Designing a minibinder against Gordonia YbaB

An exposed strand edge beside a helix poses a mixed chemical problem: backbone groups need hydrogen-bond partners, nonpolar side chains need cover, and nearby acids resist burial. That was the site here on YbaB, a DNA-binding protein from Gordonia.

Target: MSVMDEIARNAERQLEMLEDVQTRLGALTVRETGDDGRVIVHVDVSGALTGLELLPGACKGNPIALAEAIVRTAVRAATQVFTERAEIMAAFVEDFAELTGESMEPNGPTVRPTYREHFSSKGES

Starting binder, 65 residues: DDDDEERIVFDLSDPAFKNYSPETKAKLIVLFIEKLQEEGIKAVNLSPEEVAEIFKELKEELEKE

Modelled complex:
Amino acid sequence: MSVMDEIARNAERQLEMLEDVQTRLGALTVRETGDDGRVIVHVDVSGALTGLELLPGACKGNPIALAEAIVRTAVRAATQVFTERAEIMAAFVEDFAELTGESMEPNGPTVRPTYREHFSSKGES
Amino acid sequence: DDDDEERIVFDLSDPAFKNYSPETKAKLIVLFIEKLQEEGIKAVNLSPEEVAEIFKELKEELEKE
Repeated sequence: MSVMDEIARNAERQLEMLEDVQTRLGALTVRETGDDGRVIVHVDVSGALTGLELLPGACKGNPIALAEAIVRTAVRAATQVFTERAEIMAAFVEDFAELTGESMEPNGPTVRPTYREHFSSKGES
Repeated sequence: DDDDEERIVFDLSDPAFKNYSPETKAKLIVLFIEKLQEEGIKAVNLSPEEVAEIFKELKEELEKE
């Protein structure tokens, strides 16, 4: 095993961690209810309101009150997703820092970083 | 009880809503509900195309105000 091979493998691990965290974040959604269960919202990882369901009884009252319930429910959902996103990102930062610290082991020499992998061809499926 | 009210489901991930904050999307839903109630329209009687036209009008109203 050459030192260049170890550097390339470490870069691949870093890319895998980035792809993994992106996949986990992309799968993160929140479903929240309001108005005694008559309002259901769906929020994605960006905090975007992607879906809304109004159950029977939701529209029988004052539309201003319904609007306030929708906004309040959407804000709660966004807060929840941002909290979960922050937890995922914090864990990633710890894992990424630990990966970069492994090169300090006496088993391997320290080598200057090279350019990004993009000049090396990779197969795509 | 005799009138089973419909469940209304909105897809707010549509490109037409792409640039709106959740608060602005909620505002558009408010205007939609208000319009239905003012005109006596039940959402179950609307086709997806009719819903899209209503939201098109509401987006114009939102920008004028």

All structures and binding outcomes here were predicted by computer, not measured. Initially, binder residues 8 to 13 ran along target residues T50 to L54, while the binder's second helix lay across target L49 to I70. Each variant was made from, and compared with, the best design so far.

Variant 1 was P22H+E34Y, both in the binder's second helix. P22 had no lasting target contact, and E34 rested against target P63. Predicted binding was weaker. H22 reached target A74, but Y34 left P63, and binder E5 and I33 each lost a contact. The aromatic ring may have fitted poorly, though the swaps were not separated.

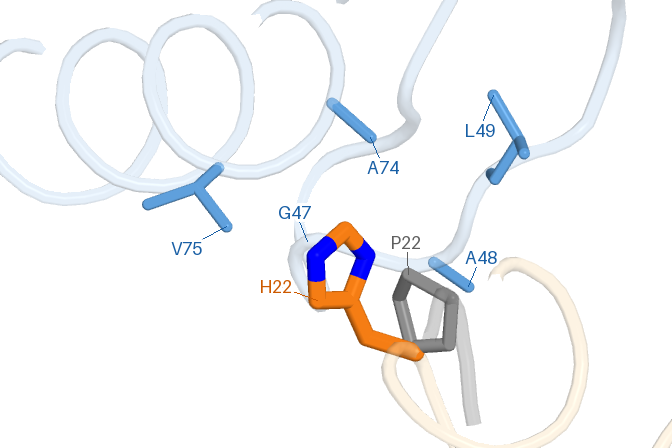
P22H near target L49, A74 and V75, with the old side chain gray, the new one orange and the target blue. These views use one predicted model apiece and draw its polar contacts as dashes; the text goes by what most predictions agree on, which may be fewer bonds.

Variant 2 was E5L+R7F+L12I, all in binder loops. E5 touched target P56 and hydrogen-bonded to the G57 backbone, R7 lay against L55, and L12 contacted L49 and T50, pairing backbones with the latter. Predicted binding was far weaker. No reliable bound arrangement emerged. Losing two charges or branching the side chain close to the backbone at 12 could have been responsible.

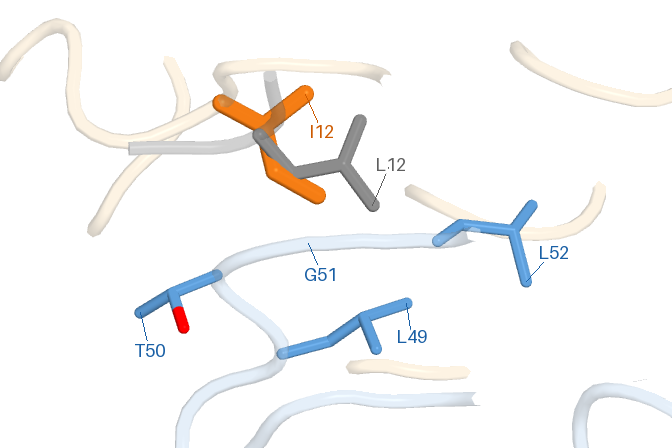
L12I beside target L49 to L52.

Variant 3 was E5D, shortening the loop acid that reached target P56 and G57. This was expected to help, and it was carried forward. D5 only grazed P56 and lacked the G57 hydrogen bond, so that bond seemed dispensable. The contacts did not explain the gain.

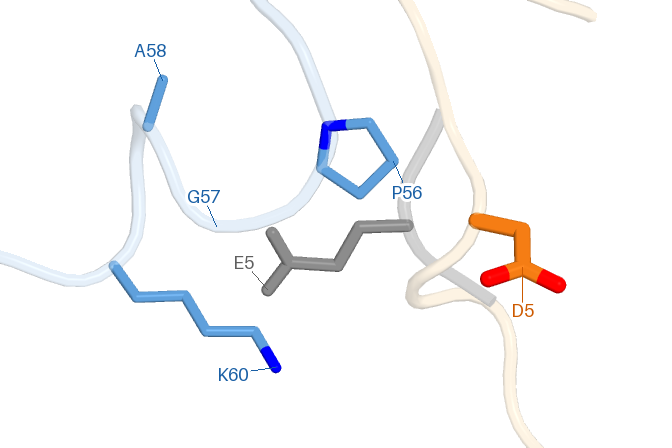
E5D near target P56, G57 and K60.

Variant 4 was I8L+V9H+L12S. In the binder's strand, I8 paired backbones with target L54 and V9 touched E53; just beyond, L12 covered L49 and T50. Predicted binding fell sharply, and the binder could not be placed with confidence. Serine would offer little of leucine's nonpolar cover, and histidine favors strands less than valine, so either might have loosened the pairing.

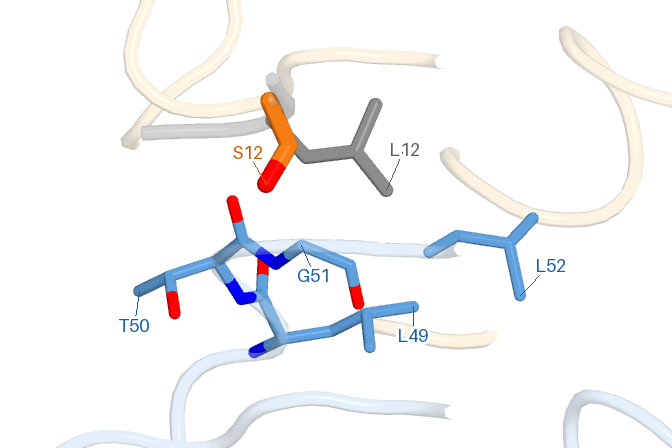
L12S, overlaid on the earlier design's pose, with target L49 to L52.

Variant 5 was E6M+L12F+S13K. Loop residue E6 brushed target L54, L55 and P56, while L12 and S13 both hydrogen-bonded through their backbones to T50. The combination was expected to hurt badly. With no trustworthy complex to inspect, crowding near T50 was only one possibility; losing the acid at 6 was another.

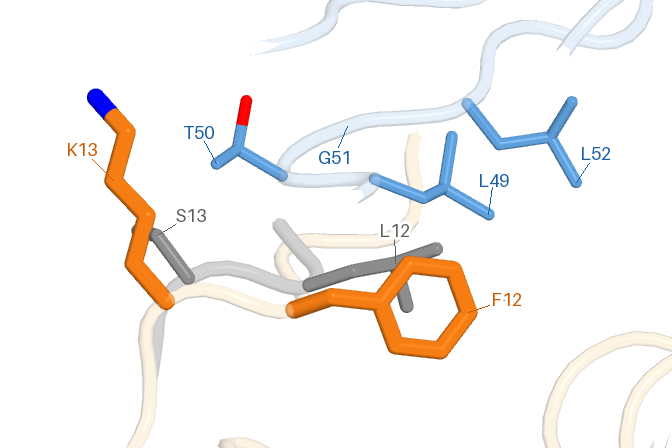
L12F+S13K beside target L49 to L52.

Variant 6 was R7H+P22I. In the best design so far, R7 formed a salt bridge with target E53 and touched L55, while P22 skimmed L49, V71 and A74. Predicted binding came out weaker. H7 kept L55 and hydrogen-bonded to E53, and I22 settled against V71 and A74. That extra nonpolar contact may not have repaid the loss of the salt bridge or the rigid proline.

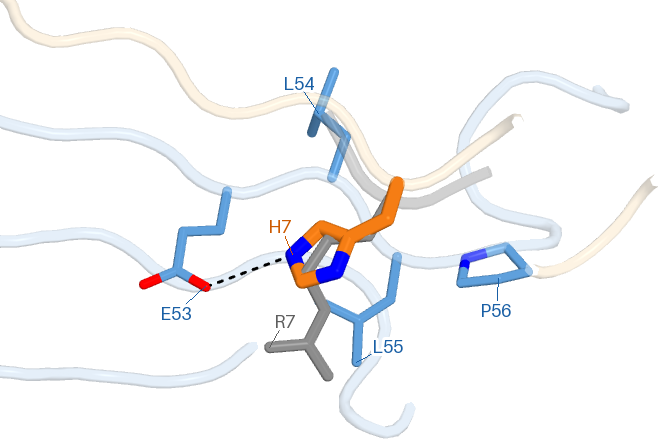
R7H with target E53 to P56.

Variant 7 was I8K+S13D, changing binder residues whose backbones bonded to target L54 and T50, at opposite ends of the paired segment. Predicted binding was much weaker, with no dependable binding position. Backbone bonds still depend on side chains that support the right shape, and either new charge might have disturbed it.

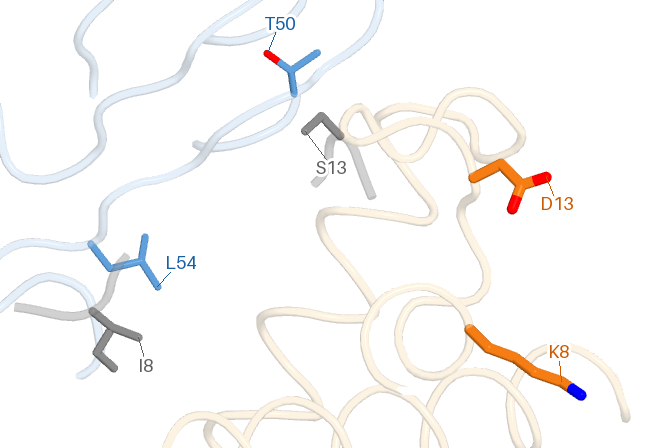
I8K+S13D, overlaid on the earlier design's pose, with target T50 and L54.

Variant 8 was K25M+V30I, in the second helix. K25 touched target L49 and hydrogen-bonded to its backbone, and V30 met P63, L66 and A67. The pair was expected to hurt. M25 kept the touch but not the bond, and I30 lost P63. Binder L12 gained target G51, but S13 and E34 lost contacts and Q37 lost its bond to target C59. The bulkier isoleucine may have nudged the helix.

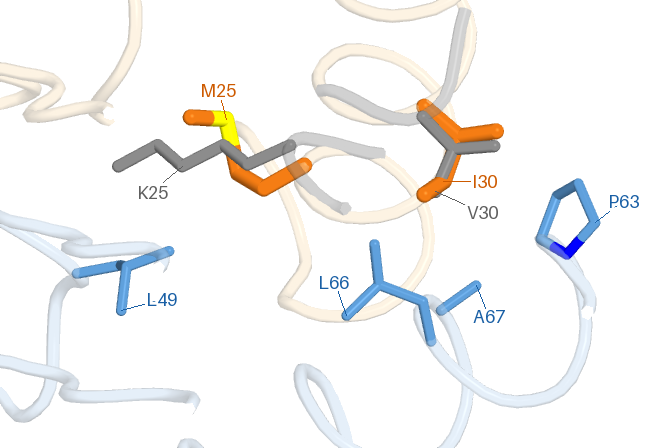
K25M+V30I with target L49, P63, L66 and A67.

Variant 9 was R7H+I8L+A26N. R7 bridged to target E53 and touched L55, I8 paired with L54, and helix residue A26 lay against I70. Predicted binding was stronger, and all three swaps were kept. H7 hydrogen-bonded to E53, L8 preserved the pairing, and N26 met V71. Binder K18 gained a salt bridge to target D44 and contact with A48, and I29 reached A67, while E23 let go of V71 and K25 of L49. The binder seemingly settled into a better fit, though no single swap could be credited.

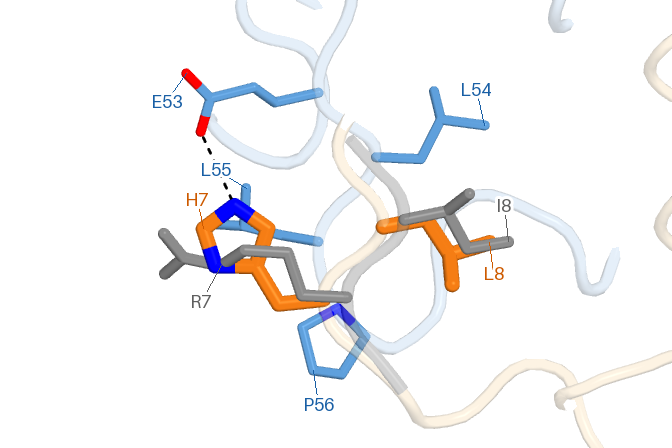
R7H+I8L with target E53 to P56.

Variant 10 was K18S, in the binder's first helix, where lysine paired with target D44 and leaned on A48. Predicted binding weakened. S18 made no consistent contact, presumably because it had neither the reach nor the positive charge for that acidic loop.

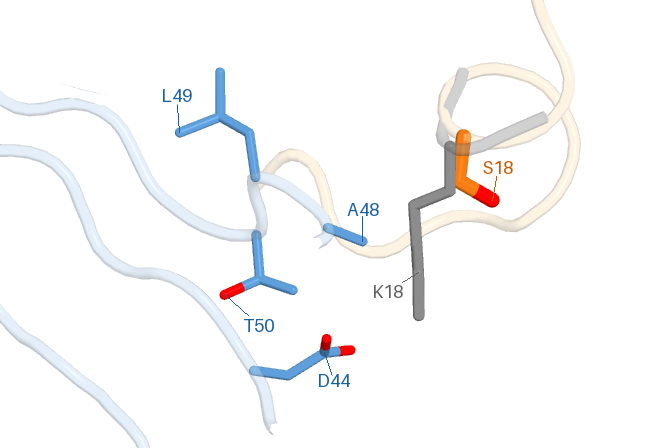
K18S near target D44, A48 and T50.

Variant 11 was E6L, at the loop position that only brushed target L54 to P56. Predicted binding dropped steeply, and no convincing complex formed. Such light contacts did not explain this. Variant 5 also put a nonpolar residue here, so the acid may have supported the binder's own structure.

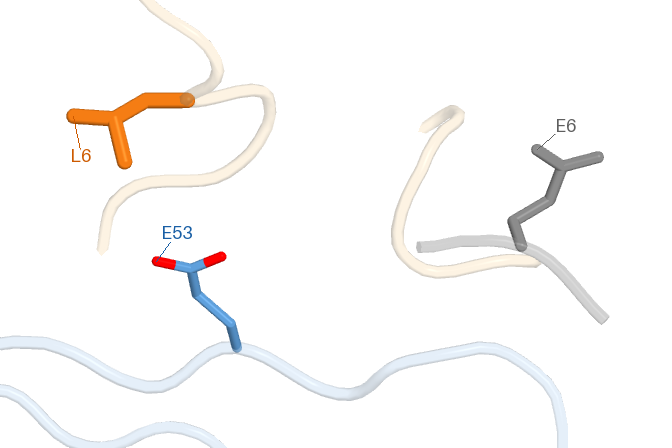
E6L, overlaid on the earlier design's pose, near target E53.

Variant 12 was H7V, replacing the histidine that hydrogen-bonded to target E53 and touched L55. It was expected to hurt. V7 retained only L55. Unlike arginine or histidine, valine has no side-chain donor for a carboxylate, which likely accounted for the loss.

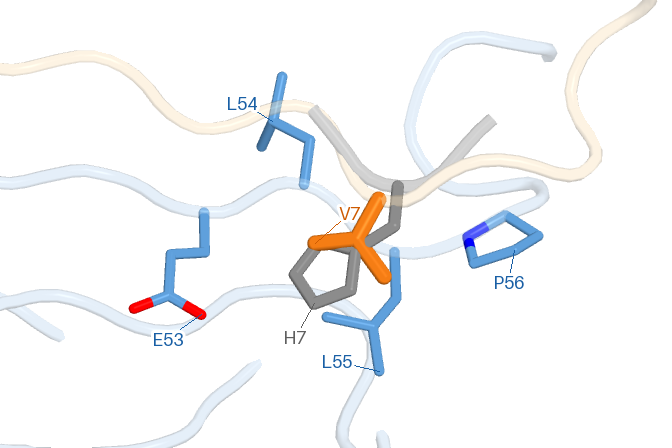
H7V with target E53 to P56.

Variant 13 was D1S+E65Q, at the binder's two ends, neither of which held on to the target. Predicted binding improved, and both swaps were carried forward. The new residues also stayed clear, so contacts offered no explanation. Removing two negative charges may have eased repulsion from this acidic target.

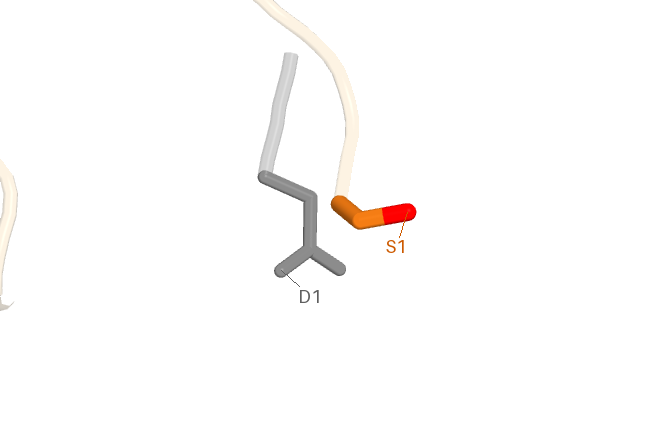
D1S, with no target residue close enough to draw.

Variant 14 was D11H+S13A. Strand residue D11 grazed target T50, while S13 lay against it and bonded to its backbone. The swaps were expected to hurt greatly, and the placement became unreliable. Aspartate and serine often stabilize turns through side-chain hydrogen bonds, so this loop may have lost its shape.

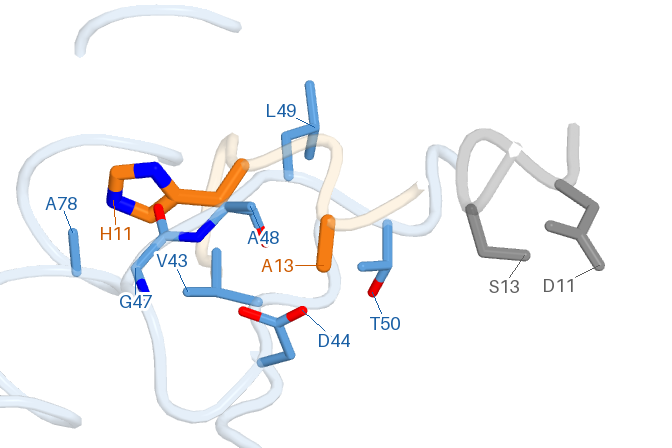
D11H+S13A, overlaid on the earlier design's pose, near target D44, L49 and T50.

Variant 15 was P22I+V44S, in the binder's second helix and a later loop. Neither old residue kept up a target contact. Predicted binding was far weaker, without a credible bound structure. Any damage was probably indirect, perhaps through the binder's fold.

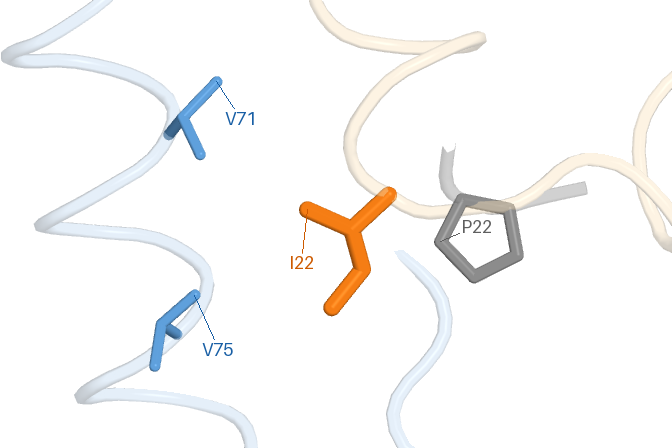
P22I, overlaid on the earlier design's pose, near target V71 and V75.

Variant 16 was P22I alone, again replacing a proline that stood clear of the target. Predicted binding was weaker. I22 found no lasting contact either. Every variant replacing P22 had lost ground, suggesting that proline helped set the helix. The milder loss here also implicated V44S in variant 15.

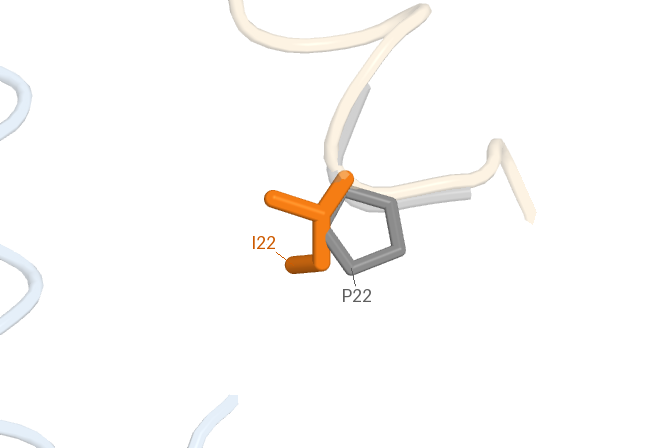
P22I, with no target residue near enough to show.

Variant 17 was I29V, trimming one carbon from a second-helix residue that nestled against target A67 and I70. Predicted binding was far weaker. No confident placement remained. The shorter side chain probably left a gap in the nonpolar packing, and valine is also less suited to helices.

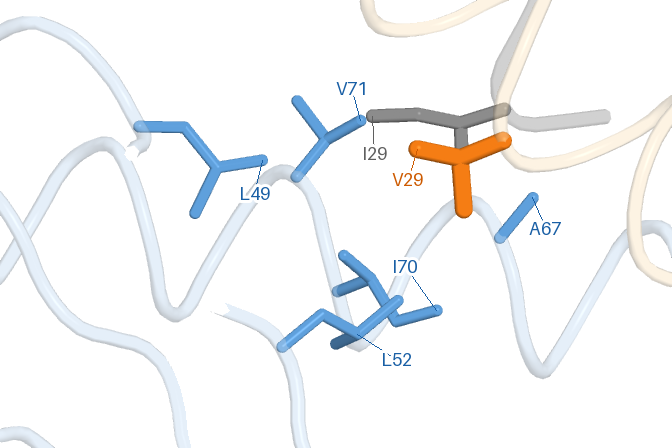
I29V, overlaid on the earlier design's pose, among target L52, A67 and I70.

The best design overall was variant 13, carrying D1S+E5D+R7H+I8L+A26N+E65Q. Its predicted binding was far stronger than that of the start, with a confidently modelled interface.

Final sequence: SDDDDEHLVFDLSDPAFKNYSPETKNKLIVLFIEKLQEEGIKAVNLSPEEVAEIFKELKEELEKQ

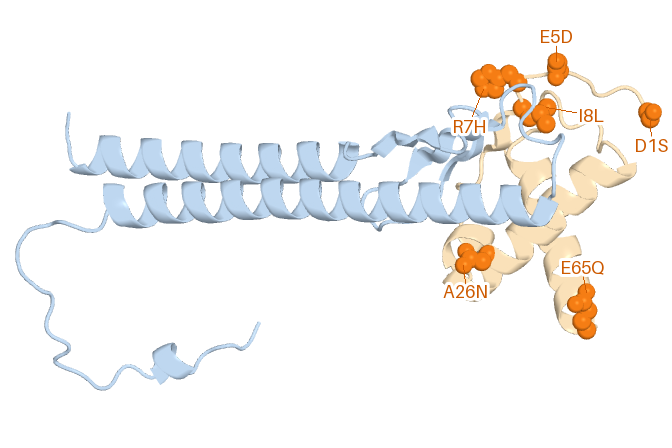
The final complex, with the target pale blue, the binder pale orange and the changed side chains as orange spheres.

For this target, the predictions favored backbone pairing from binder L8, F10, L12 and S13 to target L54, L52 and T50, with F10 and L12 adding nonpolar cover. Against the target helix they favored aliphatic side chains at 29, 30 and 33, particularly isoleucine at 29, with Q37 bonding to the backbone of target C59 and G61. The target's acids called for partners: a hydrogen-bond donor at 7 for E53 and a long, positive side chain at 18 for D44.

The predictions argued against shortening binder I29 or K18, putting nonpolar residues at 6 or 7, and replacing P22 despite its scant contact. Changes at 11 to 13 also looked risky, although these were only tested in combinations.